Engineer: The target is a bacterial DUF3768 domain-containing protein: MSTSPTLAQINDAFRARIGVPTFGDAIPGRFVFTQSIQALSPEAQIELWVLVRDFDDFSEDNDPYGEHDFGAIEHPEAGTVFWKIDYYDPTLSIGSEDPLDLSKTCRVLTVLLAEEW

The starting design is an 84-residue minibinder: QKEKSLVQQNREKHDEQKANRGIFGGEELRRILENGALVYDPNDPESTKEFVKYLLRLLTLAIKRGSSPEIIKIIIEMIARFFQ

Predicted starting complex, target first:
């Protein structure tokens, strides 16, 4: 019997809202494309938004804790692209005390190239 | 001798940053934002307006480049969701 969502469930729900207006009921957070991602073609940028939104290629190698907070996408133009979710306090100053507590957490999903990391 | 894949290397880096964030908080994020990142915050109406402007710019460029109908449709669909 489950009465609370897991981190994976929260993170999946957060990613599902990419490109969807969510005023007033969104999981708190922000979506970030680095400048390098923005330099890609419009086709690549849109494809990456969709690929991140729909990402489900989690394995023991890339998701050893089952958290659904990281992924890698191979894109014909961009090569290897990463996305990650970081958990910050509501002011984006330090890490969240409790990522399961949405009142104490602001998520930041970043899409970036390996060299930007 | 063992070589780590690029994915494994970046997974490990993500884990290290998560473990250290209580001390070195937002430095990585601040650096990314200072370098001209696109930021979409769905809970901020001004950020939402800027995201729609970004999508309109992508649509214009996609049309000028002769992008596939599928790409054009995706961009239009994303924009349309903000006016429902």
């Amino acid at each position: 019997m489950s009465t609370s969502p897991t981190l994976a469930q929260i993170n999946d729900a957060f990613r599902a809202r990419i490109g969807v207006p969510t005023f007033g009921d969104a999981i708190p957070g922000r979506f970030v494309f680095t400048q390098s991602i923005q330099a890609l073609s419009p086709e690549a940028q849109i494809e990456l938004w969709v690929l991140v939104r729909d990402f489900d290629d989690f394995s023991e190698d890339n998701d050893p804790y089952g958290e659904h907070d990281f992924g890698a996408i191979e894109h014909p133009e961009a090569g290897t692209v990463f996305w990650k979710i970081d958990y910050y306090d509501p002011t984006l100053s330090i890490g969240s005390e409790d990522p399961l507590d949405l009142s104490k957490t602001c998520r930041v999903l970043t899409v970036l190239l390996a060299e930007e990391w | 001798q063992k070589e780590k894949s690029l994915v494994q290397q970046n997974r490990e880096k993500h884990d290290e940053q998560k473990a250290n964030r209580g001390i070195f908080g937002g430095e990585e994020l601040r650096r990314i934002l200072e370098n001209g990142a696109l930021v979409y915050d769905p809970n901020d109406p001004e950020s939402t307006k800027e995201f729609v402007k970004y999508l309109l710019r992508l649509l214009t460029l996609a049309i000028k480049r002769g992008s596939s109908p599928e790409i054009i449709k995706i961009i239009i669909e994303m924009i349309a969701r903000f006016f429902q």

What does the site look like?

Analyst: Every structure and binding effect here is computed, not measured. Binder helix 1 lies against target F70, F82 and W117, helix 2 sits by target Y88, and strand 1 pairs with the backbone of target F31 and F33. Binder helices 3 and 4 cover the target helix bearing P42, E43, I46 and W49. Each round starts from the reference, the best design so far.

Engineer: Is the G36L variant predicted to bind better than the starting design, worse, or the same?

Analyst: Worse. This binder loop position hydrogen-bonds to target Q38 through its backbone with either residue, so the contacts don't explain the decline. The loop may need a conformation that glycine adopts more easily. G36 stays.

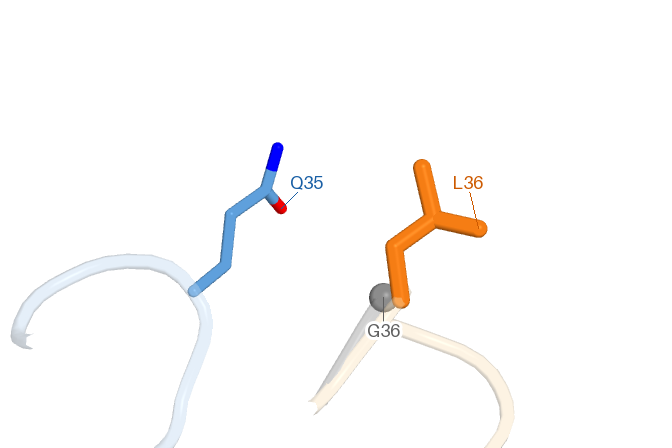
G36L near target Q35, with the old residue gray, the new one orange and the target blue. In every panel, a dashed line is a polar contact in that particular model; some don't hold up in repeat predictions, and the text doesn't count them.

Engineer: Is binding lost with Y54K and S67Y?

Analyst: Yes, predicted binding declines. In helix 3, tyrosine 54 hydrogen-bonds to target Q45 and W49, while lysine keeps only Q45. At loop position 67, tyrosine rests against target S41, P42 and E43 but gives up serine's hydrogen bond to E43. Binder R65 also loses its salt bridge there. Either substitution could be responsible, and neither is kept.

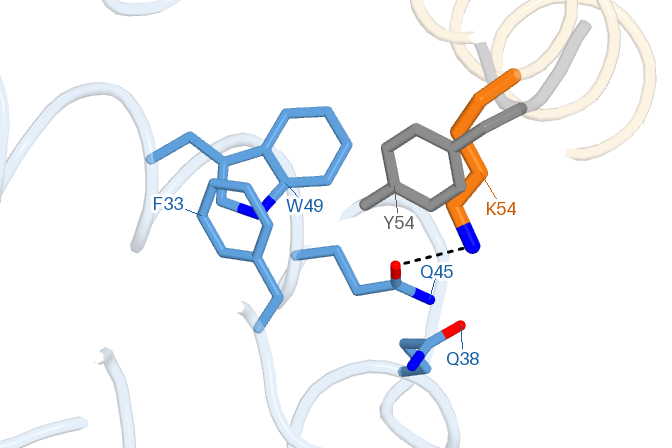
Y54K with target F33, Q38, Q45 and W49.

Engineer: Is A62L a neutral change as far as binding goes?

Analyst: Yes, about neutral in the prediction. Alanine in helix 3 touches target P42, and leucine reaches E43 too. There seems to be room for the bulk but little reward, so A62 remains.

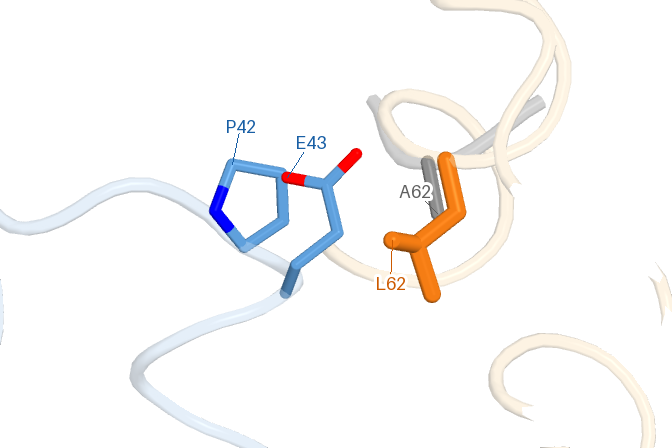
A62L with target P42 and E43.

Engineer: How does N10K alter the interaction with the target?

Analyst: The modelled interaction is enhanced. Like asparagine, lysine in helix 1 lies against target F70, F82 and W117, but it adds hydrogen bonds to the backbone of target A114 and W117. Its long carbon chain probably suits the aromatic rings while carrying the amine out to the carbonyls. This becomes the reference.

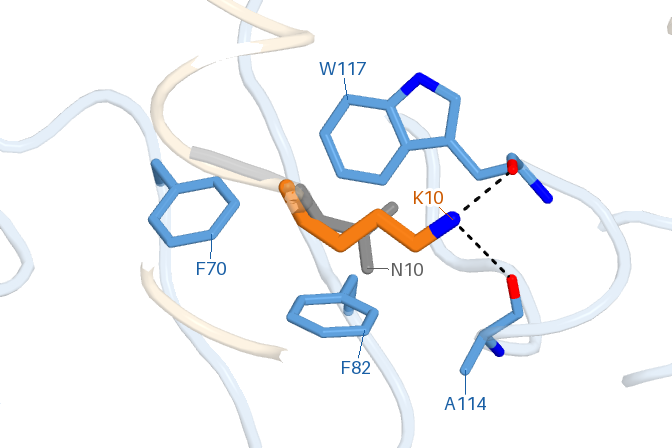
N10K with target F70, F82, A114 and W117.

Engineer: Do K10F and R11L together strengthen or weaken the complex?

Analyst: They are predicted to weaken it. Phenylalanine extends the packing to target K84 and L112 but cannot make lysine's hydrogen bonds. Leucine still touches target P64 and F70 but lacks arginine's salt bridge to D69. Nonpolar contact seems a poor trade for those polar links, though the two effects aren't separated. Both are discarded.

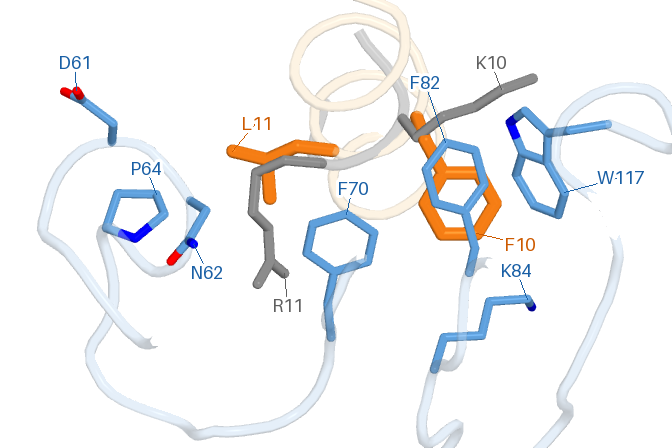
K10F and R11L with target P64, F70, F82, K84 and W117.

Engineer: Is the effect of Q17V on affinity positive, negative, or null?

Analyst: Roughly null, as computed. Glutamine in helix 1 hydrogen-bonds to target W117, whereas valine makes no lasting contact. That bond appears dispensable, but with nothing gained, Q17 stays.

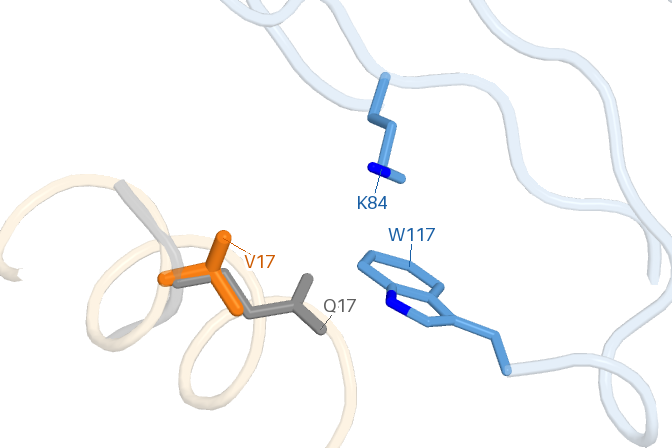
Q17V with target K84 and W117.

Engineer: Is the variant with D41E and N43Q better, worse, or the same as the reference?

Analyst: Better in predicted binding, and both are carried forward. They lie in the loop after strand 1. Glutamate retains aspartate's salt bridge with target R30, while position 43 trades a hydrogen bond to target T22 for one to the backbone of G29. Each side chain is one carbon longer, which may improve the fit, but neither can be credited alone.

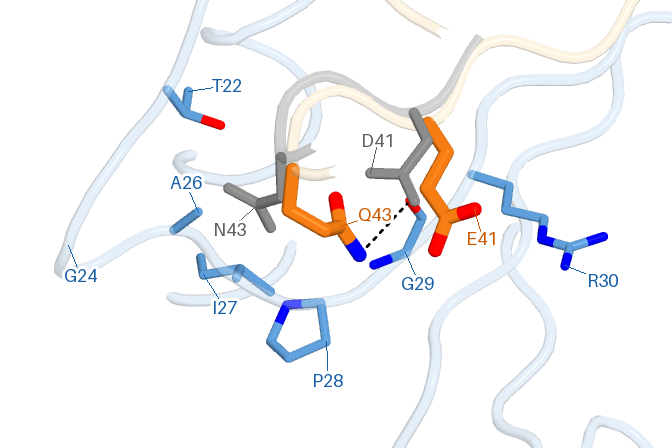
D41E and N43Q with target T22, P28, G29 and R30.

Engineer: Is binding lost with G26I?

Analyst: No, it's predicted to be preserved. Glycine in helix 2 makes a backbone hydrogen bond with target S93, whereas isoleucine leans on target Y88, L92 and S93. Binder R21 meanwhile loses its salt bridge to target D86, so gains and losses may cancel. The reference is unchanged.

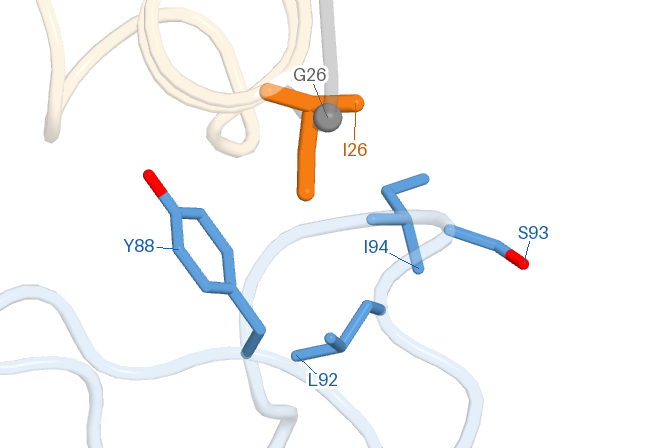
G26I with target Y88, L92, S93 and I94.

Engineer: Is the combination of K13W, G25E, Y40D and R81Q neutral?

Analyst: No, it's computed to be highly detrimental, and is dropped. Tryptophan 13 broadens the contact around target W117, glutamate 25 gains contact with target S93 and I94, and glutamine 81 removes a positive charge near target R53. Those look harmless. In strand 1, however, aspartate 40 loses tyrosine's backbone pairing with target F31 and puts a charge against that ring. It is a plausible culprit, but isn't isolated.

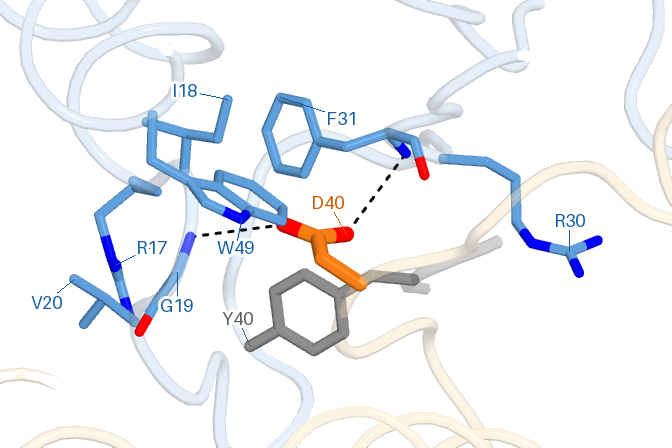
Y40D with target G19, V20, R30, F31 and W49.

Engineer: How does H14S alter the interaction?

Analyst: The predicted interaction is diminished. Histidine in helix 1 hydrogen-bonds to target D69 and the backbone of I85 while nestling against F70, K84 and W117. Serine keeps only the W117 contact, probably being too short to span the pocket. H14 stays.

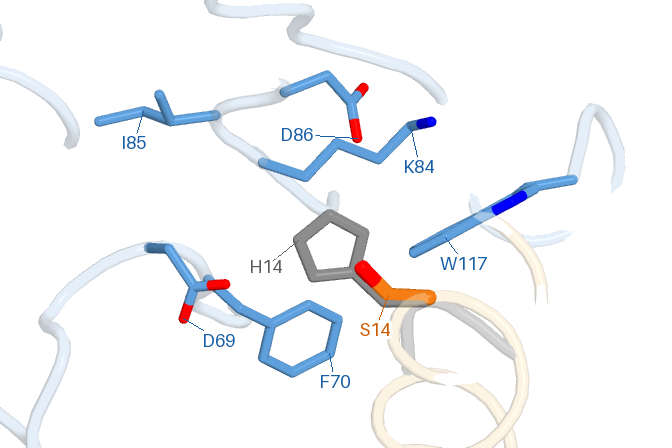
H14S with target D69, F70, K84, I85 and W117.

Engineer: Do V39F, L61V, A62E and R81K strengthen or weaken the complex?

Analyst: They weaken it greatly in the prediction, and none is kept. In the reference, binder V39 touches target R30, binder L61 and A62 touch target P42, and binder R81 sits near target R53. The variant cannot be placed reliably on the target, so there are no new contacts to explain the loss.

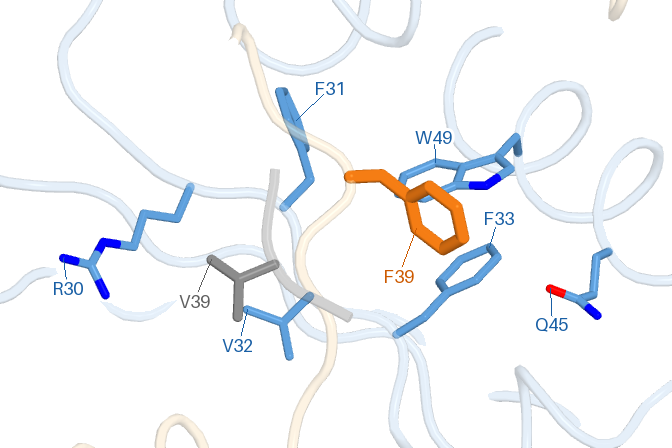
V39F, overlaid on the earlier design's pose, with target R30, F31, V32 and F33.

Engineer: Is the effect of Q17E with G26I on affinity positive, negative, or null?

Analyst: Expected to be about null. Glutamate turns glutamine's hydrogen bond with target K84 into a salt bridge and still bonds to W117, but it approaches the negative target D86. Isoleucine packs as before, and binder R21 again loses its bridge to D86. Attraction and repulsion may balance, and the reference stands.

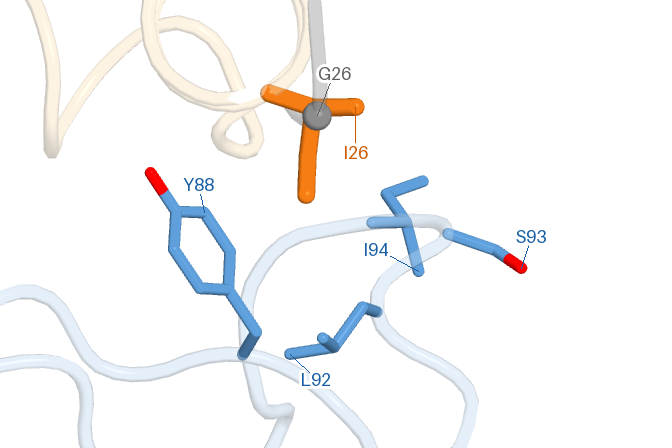
G26I with target Y88, L92, S93 and I94.

Engineer: Is the variant with E41V and Q43G better, worse, or the same?

Analyst: About the same in predicted binding. Valine still touches target R30 without the salt bridge, and glycine loses the bond to target G29, only grazing T22. This cautions against attributing the loop's earlier gain to those polar contacts. E41 and Q43 remain.

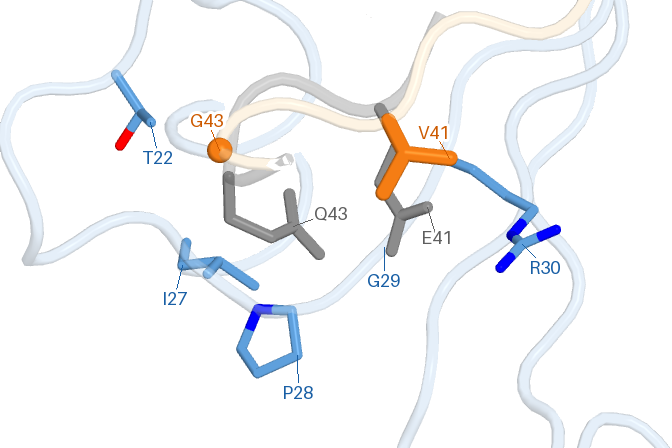
E41V and Q43G with target T22, G29 and R30.

Engineer: Is binding lost with Q1N, Q17E, G26I and L38Y?

Analyst: No, predicted binding is gained, and all four enter the reference. Position 1 has no stable contact either way, and positions 17 and 26 repeat the contacts from their neutral round. In strand 1, tyrosine 38 keeps leucine's backbone pairing with target F33 and its contact with Q38, but its packing shifts from F33 to W49. Binder Y40 now meets W49 too. That suggests aromatic packing helps, although L38Y is never tested alone.

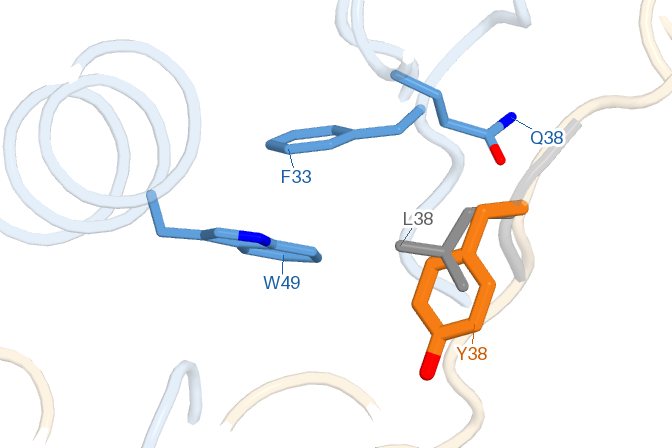
L38Y with target F33, Q38 and W49.

Engineer: Is Y38W with M78E a neutral change?

Analyst: No, it's strongly detrimental in the model, so neither is kept. Tryptophan retains the strand pairing, but both it and binder Y40 lose contact with target W49. In helix 4, methionine 78 lies against target G19 and I46. Glutamate gains a salt bridge to target R53, yet brings a charge beside the nonpolar I46. Either change could be costly.

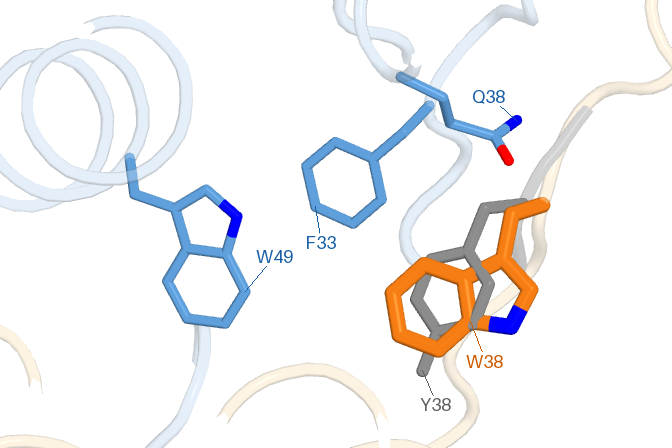
Y38W with target F33, Q38 and W49.

Engineer: How do Y54H, R65W, I71H and F82M alter the interaction?

Analyst: The computed interaction is sharply diminished. In helix 3, histidine 54 lacks tyrosine's hydrogen bonds to target Q45 and W49, and tryptophan 65 loses arginine's packing and salt bridge with target E43. In helix 4, histidine 71 bonds to target E47 but leaves I46, while methionine 82 no longer touches target V20. The blame can't be apportioned, and all are discarded.

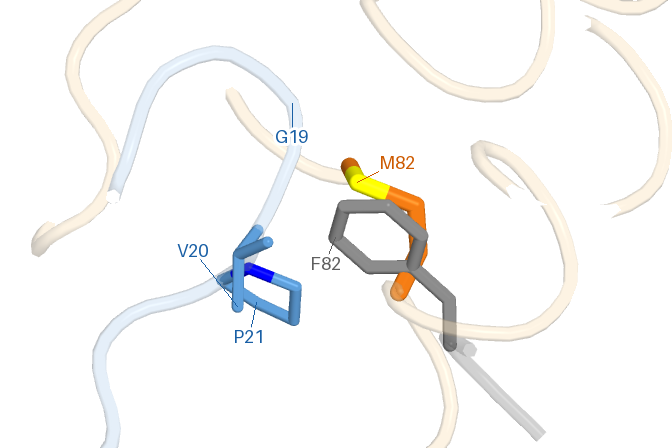
F82M with target G19, V20 and P21.

Engineer: Does P42H in the binder strengthen or weaken the complex?

Analyst: It's predicted to weaken it greatly. This loop proline rests on target F31. Histidine leaves that ring, touching target R17 and forming a backbone hydrogen bond with G29. Proline's packing and rigidity may hold the end of the strand in place, so it stays.

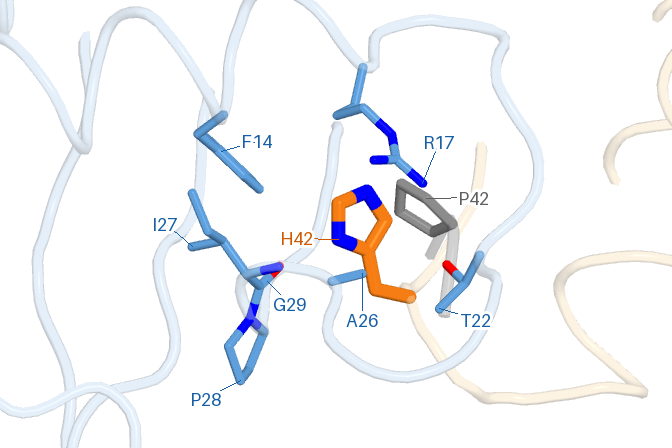
P42H with target R17, T22, P28 and G29.

Engineer: Which design is best overall?

Analyst: The one carrying Q1N, N10K, Q17E, G26I, L38Y, D41E and N43Q, predicted to bind far better than the start: NKEKSLVQQKREKHDEEKANRGIFGIEELRRILENGAYVYEPQDPESTKEFVKYLLRLLTLAIKRGSSPEIIKIIIEMIARFFQ

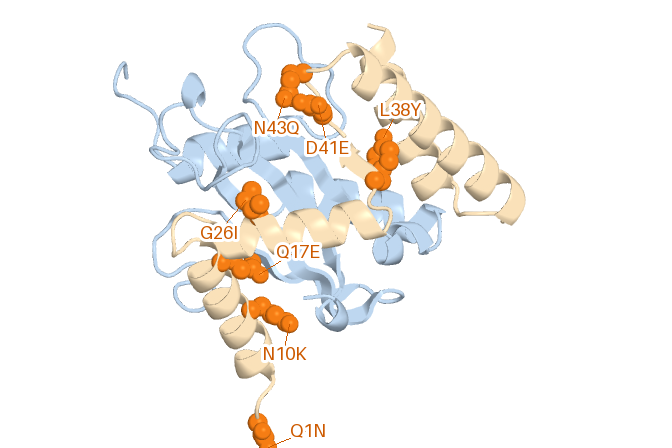
The final complex, with the target pale blue, the binder pale orange and side chains that differ from the start as orange spheres.

Engineer: What does this target want from a binder?

Analyst: In helix 1, the predictions favor side chains that both pack and hydrogen-bond around target F70 and W117, namely lysine at 10 and histidine at 14. They also favor glycine at binder position 36 and proline at 42, flanking the paired strand. Single substitutions support all four.

Combined substitutions give less certain support to binder tyrosines 38, 40 and 54 around target W49, arginines 11 and 65 facing target D69 and E43, and nonpolar residues at 71, 78 and 82 over target I46 and the G19 loop. Binder positions 17, 26, 41 and 43 are more forgiving, and 62 accepts leucine.

The predictions argue against shortening binder H14, putting bulk at 36 or 42 and, more tentatively, placing acids against nonpolar patches or trading polar links for packing alone.